# Substitutions in a minibinder against a nucleotidyl transferase domain

A helix-borne phenylalanine, contacted through both its backbone and its ring, marks the binding site on the target, a polymerase nucleotidyl transferase domain-containing protein from Thermosediminibacteraceae. All structures, gains, losses and neutral effects described here are computed, not measured.

Target sequence: MVKAKNEIMEIISDYTGKLRKYIKINRVILFGSYAKGDALKESDVDLAIVSEDFGKMSFFERLELLYKCWNYDVGADLLGYTPEEFEELANKISFVAEILKTGIDVTSNNEKEGA

Starting binder, 94 residues: MELEKLVEEYIKKVKEKMDELIEKFKEEVEKNPDLKEYLKAFIDEMEKKFENFMEAVKENPKKAKFLFNITIRRMEKIFDFILAKAKEKIKKQQ

In silico complex, binder last:
């Protein structure tokens, strides 16, 4: 079943809450079909997570953490970047540049304390 | 089969997928040479994803299948995103 946008936002909020037990989250970007509003029954939730704490982690360690925290009835494609990696890639023709152009920054939905 | 041989088989399959996607992108560039800078960017992305896979599978060879599936899916998604961007740009230029 295609999930409603508010259901996906609730999942993202719960997921990022779990992640915050391990890392500081600088940004969360929802991209792909759920961000565009054309998700299908089997579409993954596509998330880019930006955290300065990923700088201390290998690519494999980032993946393990990101998927460890994902326990929902919808699939996910979970990407982890440092702020430096994200900024560098944003300034060239890249996957990150398209994520930023087509995605929705949902960071504020998941932060109660504010900056 | 030994873990090392299984890992080598996954490495070969990732490289084959990378080469397949690069070739498909080159076919699009032949149709429209204005896509050439997008091809270079796409190749750079593919090589980085291959490097990431190589590093990760050496770190934990027992997770090779998990890493393979994520890498293939990501390579295919990057192909779709960058090619779509390239075609959008061409369409605006007429």
């Amino acid at each position: 079943m295609v999930k409603a946008k508010n259901e996906i936002m609730e999942i993202i909020s719960d997921y990022t809450g779990k992640l915050r037990k391990y890392i500081k989250i600088n940004r969360v970007i929802l991209f792909g079909s759920y961000a565009k509003g054309d998700a299908l029954k089997e579409s993954d939730v596509d998330l880019a997570i930006v955290s300065e704490d990923f700088g201390k982690m290998s690519f494999f360690e980032r993946l393990e953490l990101l998927y460890k925290c994902w326990n929902y009835d919808v699939g996910a494609d979970l990407l982890g970047y440092t702020p430096e990696e994200f900024e560098e890639l944003a300034n060239k023709i890249s996957f990150v540049a398209e994520i930023l152009k087509t995605g929705i920054d949902v960071t504020s939905n998941n932060e109660k304390e504010g900056a | 089969m030994e873990l090392e041989k299984l890992v080598e088989e996954y490495i070969k399959k990732v490289k084959e997928k990378m080469d397949e996607l690069i070739e498909k992108f080159k076919e699009e560039v032949e149709k429209n040479p204005d896509l050439k800078e997008y091809l270079k960017a796409f190749i750079d992305e593919m090589e980085k994803k291959f490097e990431n896979f190589m590093e990760a599978v050496k770190e934990n060879p027992k997770k090779a299948k998990f890493l393979f599936n994520i890498t293939i899916r990501r390579m295919e998604k990057i192909f779709d995103f960058i090619l779509a961007k390239a075609k959008e740009k061409i369409k605006k230029q007429q």

That phenylalanine, target F95, meets binder helices 2 and 3. The site also includes the target's hydrophobic F59, F60, L63 and Y67 and its acidic strand residues D46 and D77. Each variant is made from the running best, initially the starting binder.

(1) As for R74P in helix 3, the binder is predicted to end up binding far worse. The arginine's salt bridge to target D77, hydrogen bond to the L78 backbone and packing against L79 disappear, while binder R73 moves from target Y67 to A76 and D77. Proline, which lacks a backbone amide hydrogen, probably also distorts the helix.

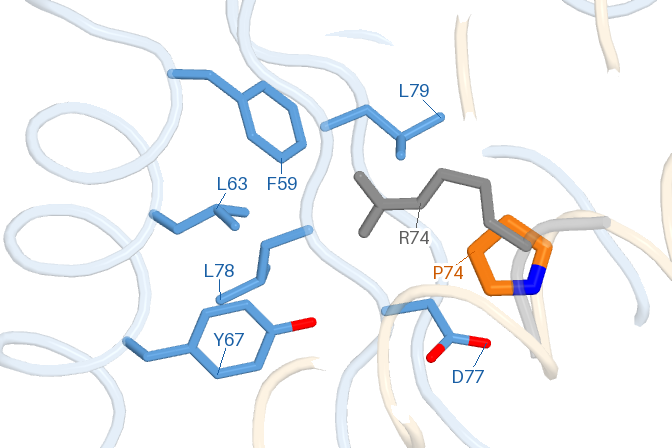
R74P near target D77, L78 and L79, with the old side chain gray, the new one orange and target residues blue. In every panel, a dashed line is a polar contact in that particular model; the description keeps to bonds found in a majority of the models.

(2) Set against the running best, the E37D, E59V and K63M variant has worse predicted binding. In helix 2, the shorter D37 hardly reaches target I93, and V59 gives up a hydrogen bond to target S58 and most contact with F60. Loop residue 63 still meets target F60. The helix 2 losses are plausible causes, though neither is isolated.

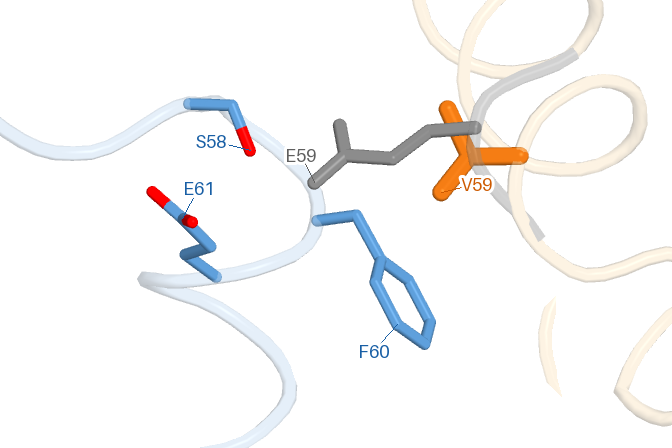
E59V beside target S58, F60 and E61.

(3) F81A in helix 3 likely makes a better binder, and the variant becomes the running best. Alanine keeps the contacts with target F95 and E98 and loses the one with F31. The ring may have crowded this spot, but the contacts alone do not explain the gain.

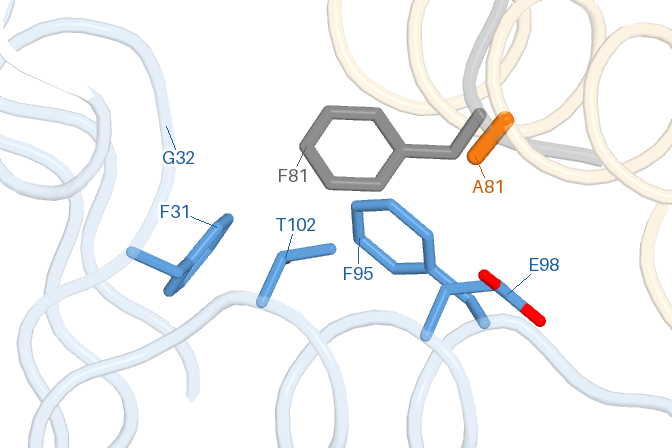
F81A among target F31, F95 and E98.

(4) According to the prediction, the N60F, K77N and K85N variant binds far worse than the running best. In helix 3, N77 forfeits the salt bridges to target D46 and D77, while N85 gains hydrogen bonds to target E98 and K101. The new loop phenylalanine still meets target F60. Elsewhere, binder R73 pairs with target D46, and binder E37 and E59 lose contacts. Removing a positive charge from beside the acidic strands may contribute.

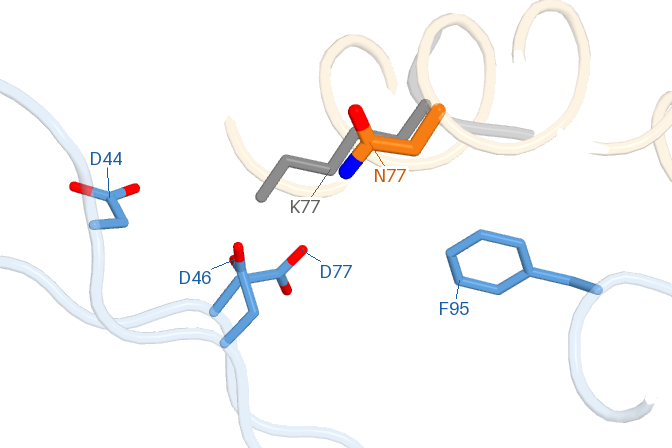
K77N facing target D44, D46, D77 and F95.

(5) What N52V, R73Y and I78L do to modelled binding is weaken it greatly. Beforehand, N52 in helix 2 touches target F59, while R73 and I78 in helix 3 respectively form a salt bridge with target D44 and rest against F95. The variant cannot be placed reliably on the target, so the cause remains unresolved.

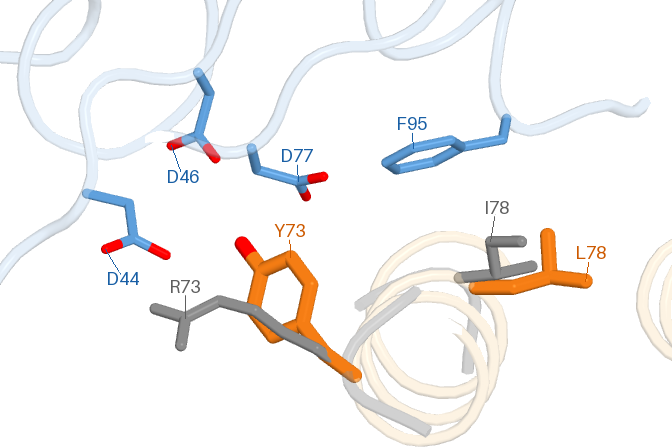
R73Y and I78L, overlaid on the earlier pose, near target D44, D77 and F95.

(6) With E27K, the binder is expected to end up binding about as well as before. Neither side chain at this helix 1 position makes lasting target contact, which probably explains why charge reversal is tolerated. The substitution is not kept.

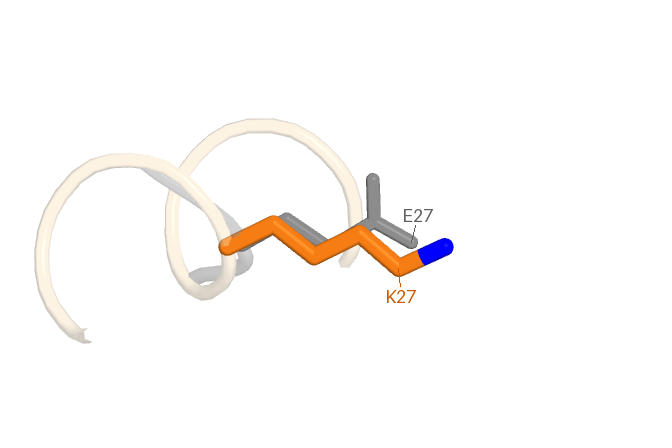
E27K, with no target residue close enough to draw.

(7) Compared with the running best, the Y38L, E59D and K77Y variant is computed to bind far worse. The substitutions alter helix 2 contacts with target I93, S58 and F60, and remove the lysine that pairs with target D46 and D77. No trustworthy complex emerges. Loss of that lysine is shared with variant 4, which is suggestive but not conclusive.

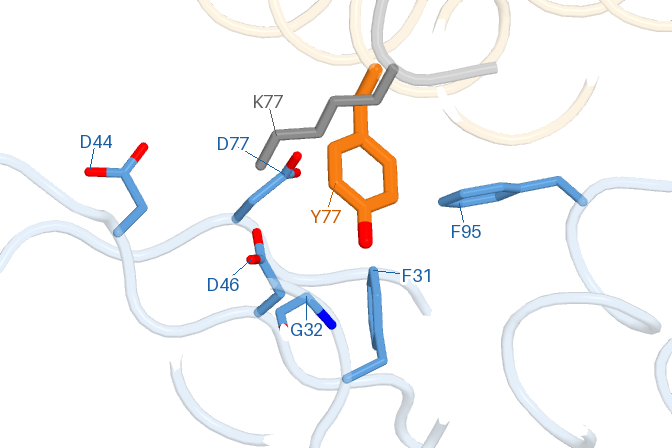
K77Y near target D44, D46, D77 and F95.

(8) D44E in binder helix 2 is predicted to be on par with the running best and is not retained. Aspartate makes no stable target contact, and the longer glutamate only grazes target K92, apparently too little for the opposite charges to matter.

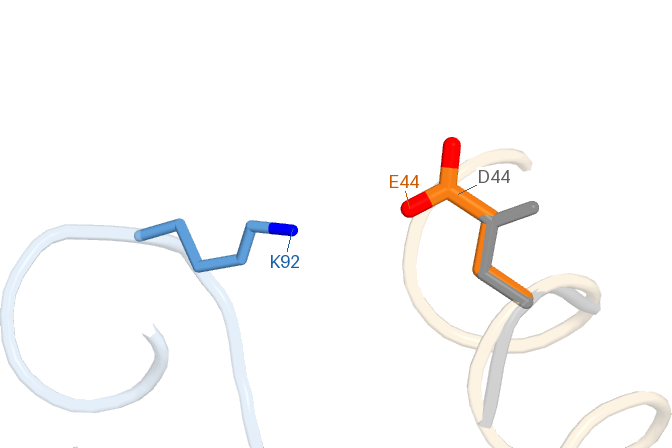
Binder D44E beside target K92.

(9) According to the prediction, the I82L variant binds much like the running best, which stays in place. This helix 3 residue goes from brushing target S94 and F95 to resting against S94, a modest rearrangement between similar hydrophobic side chains.

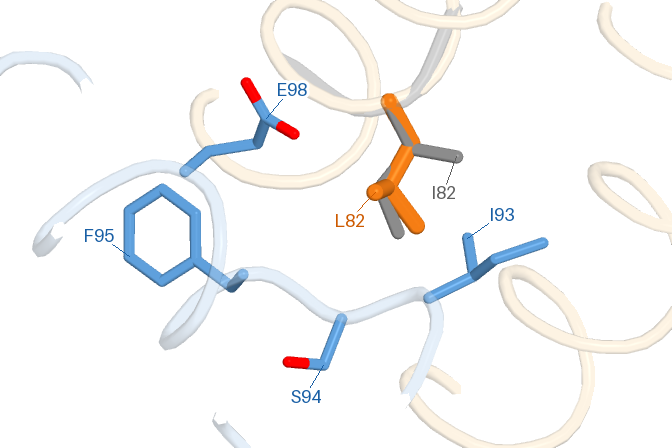
I82L near target I93, S94 and F95.

(10) R74L leaves computed binding about as it is and is not adopted. The salt bridge to target D77 and the hydrogen bond to L78 vanish, but leucine lies against target L79 and F95, and binder K77 adds packing with target D77. Hydrophobic contact may compensate for the polar losses. This suggests that the penalty in variant 1 comes largely from proline itself.

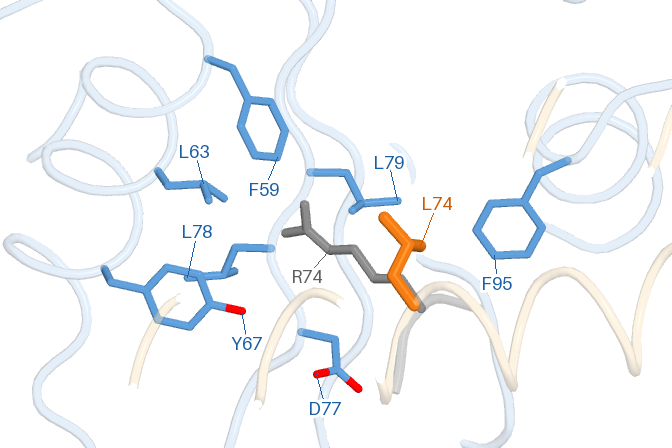
R74L among target D77, L78, L79 and F95.

(11) As for E45L in helix 2, the modelled binder ends up binding far worse. Glutamate sits against target S94 and accepts a hydrogen bond from the F95 backbone, which a leucine side chain cannot do. The variant has no dependable binding geometry, suggesting that this bond helps anchor the binder.

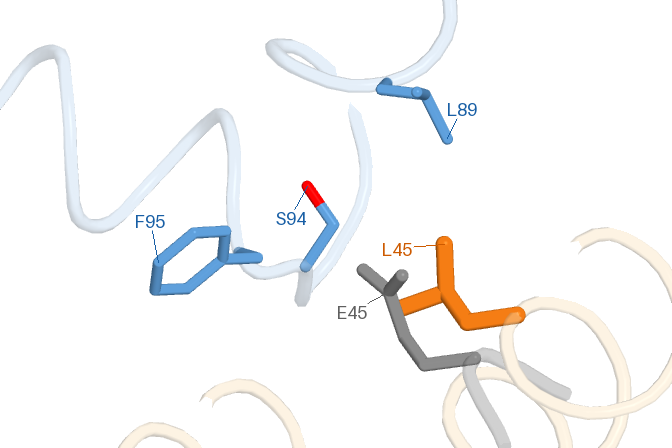
E45L beside target L89, S94 and F95.

(12) Weighed against the running best, the F66W, R73K and A81E variant has worse predicted binding. Along helix 3, W66 extends from target Y67 to F60 and L63, and K73 preserves the salt bridge to target D44. E81 pairs with target K36 but lies near target E98, and binder E88 loses its bridge to target K101. Repulsion between E81 and E98 is one possible cause.

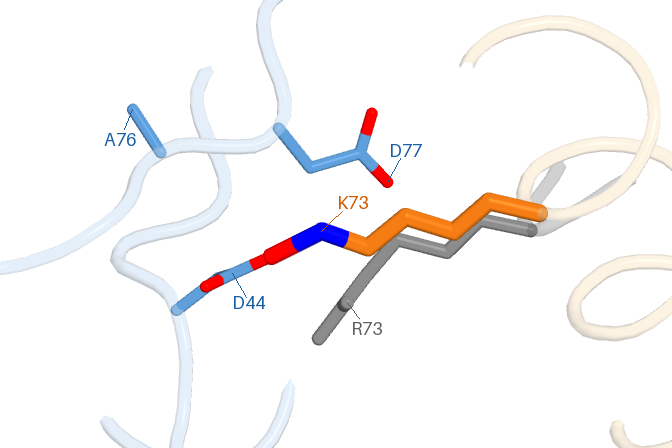
R73K facing target D44, A76 and D77.

(13) N60A, I82L and K85M together likely give a better binder, which becomes the running best. Loop residue A60 keeps its contact with target F60, and L82 settles against target S94. In helix 3, M85 still meets target E98 but no longer holds a positive charge near target K101. Relief of that repulsion may help, although no single substitution can be credited and I82L alone is neutral.

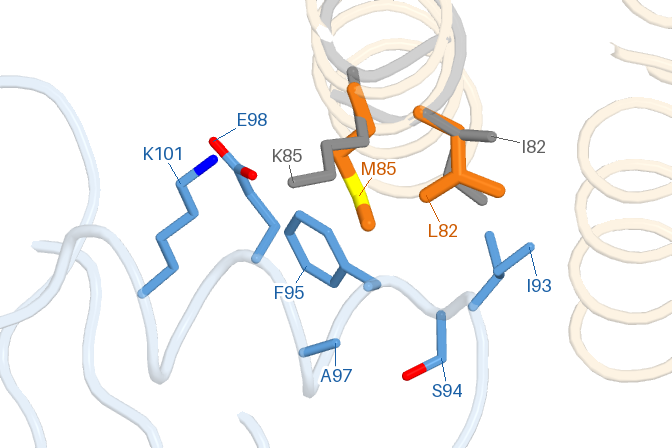
K85M and I82L near target S94, E98 and K101.

(14) The prediction has the E37Q, E45Y and K63R variant binding far worse than the running best. Y45 still touches target S94 but loses the hydrogen bond to the F95 backbone, Q37 releases target I93, and R63 stays on target F60. Binder A41 and A56 also lose contacts, while helix 3 gains packing with target I93 and A97. The missing hydrogen bond is a plausible cause, given variant 11.

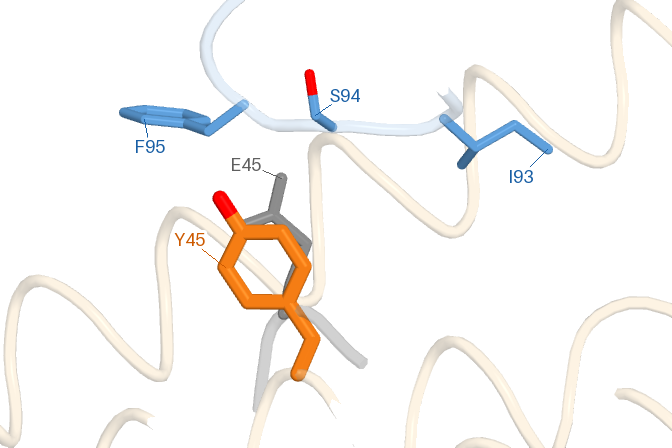
E45Y beside target I93, S94 and F95.

(15) What I78K does to predicted binding is weaken it sharply. The lysine in helix 3 still touches target F95, but the binder shifts, and its Y38, A81 and L82 lose contact with target I93, E98 and S94, respectively. A charged group is probably costly to bury where isoleucine covers the ring.

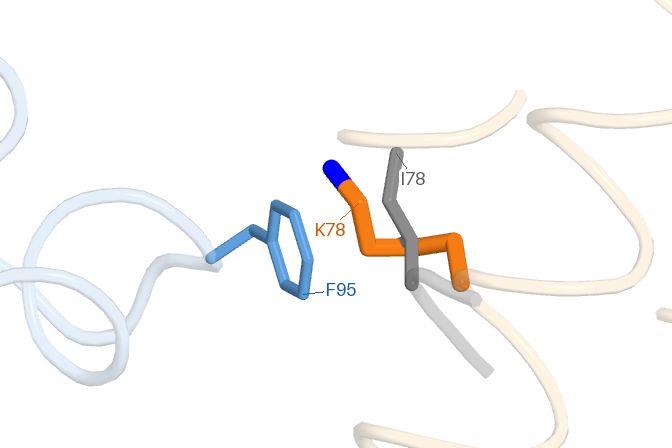
I78K against target F95.

(16) With F66W alone, the binder is expected to end up binding about as well as before, and the substitution is not kept. The larger ring adds target F60 and L63 to its Y67 contact without evident benefit. The loss in variant 12 therefore more likely involves R73K or A81E, although the running best has since changed.

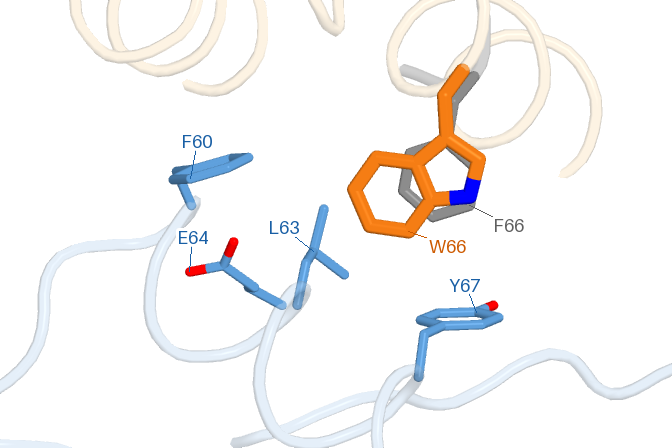
F66W among target F60, L63 and Y67.

(17) Against the running best, the E45K, I70F and E88K variant is computed to bind far worse. It reverses the charges that engage the target's F95 backbone and K101, and enlarges the helix 3 residue lying on target L63 and Y67. No reliable placement is found. Losing E45 could be enough, as in variant 11, but the other substitutions may contribute.

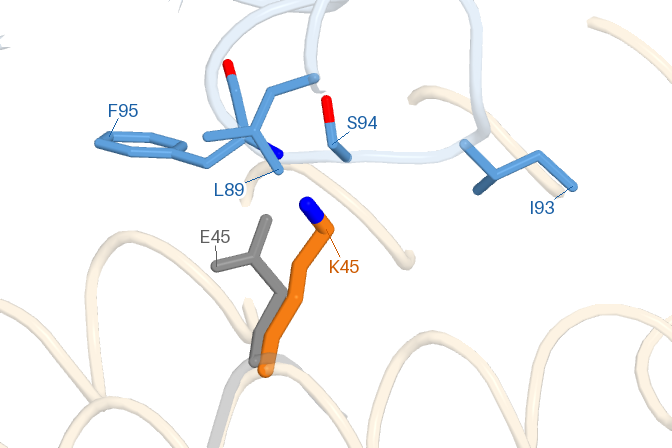
E45K, overlaid on the earlier pose, near target I93, S94 and F95.

(18) K36L in binder helix 2 is likely on par with the running best and is not carried forward. Neither lysine nor leucine engages the target steadily, consistent with the neutral prediction.

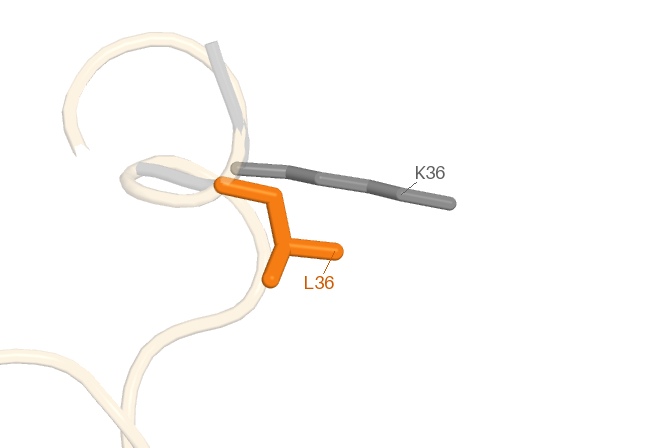
Binder K36L, with no target residue near enough to show.

The best design overall is variant 13, which carries N60A, F81A, I82L and K85M. It has a confidently modelled interface and is predicted to bind far better than the starting binder.

Final sequence: MELEKLVEEYIKKVKEKMDELIEKFKEEVEKNPDLKEYLKAFIDEMEKKFENFMEAVKEAPKKAKFLFNITIRRMEKIFDALLAMAKEKIKKQQ

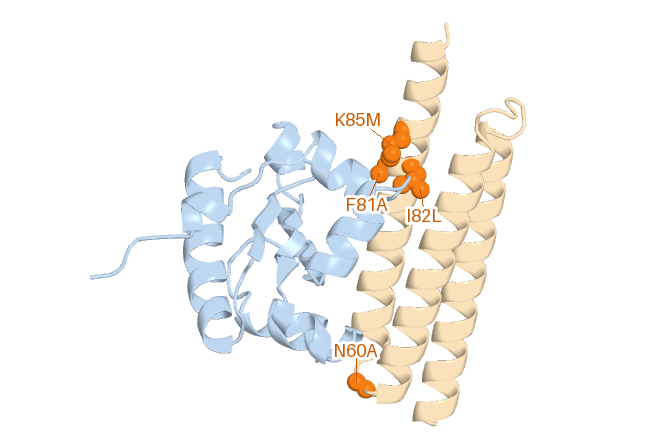
The final complex, with the target pale blue, the binder pale orange and side chains that differ from the start as orange spheres.

Around target F95, the predictions favor a binder with glutamate at 45 to accept the backbone hydrogen bond, a hydrophobic residue at 78 to cover the ring, and a small one at 81. Uncharged methionine at 85, near target K101, is favored in combination with A60 and L82. Opposite the target's acidic D44, D46 and D77, they appear to favor positive side chains at binder 73 and 77, though the evidence comes only from combined substitutions. Position 74 accepts arginine or leucine.

The favored design also covers the target's hydrophobic patch from F59 to Y67, mainly with nonpolar A56, A60, F66, L67 and I70. Its E37, Y38 and A41 stay against target I93, and its E59 and E88 keep polar links to target S58 and K101. The predictions argue against replacing E45, placing lysine at 78, putting proline within helix 3 and, more tentatively, adding an acid at 81.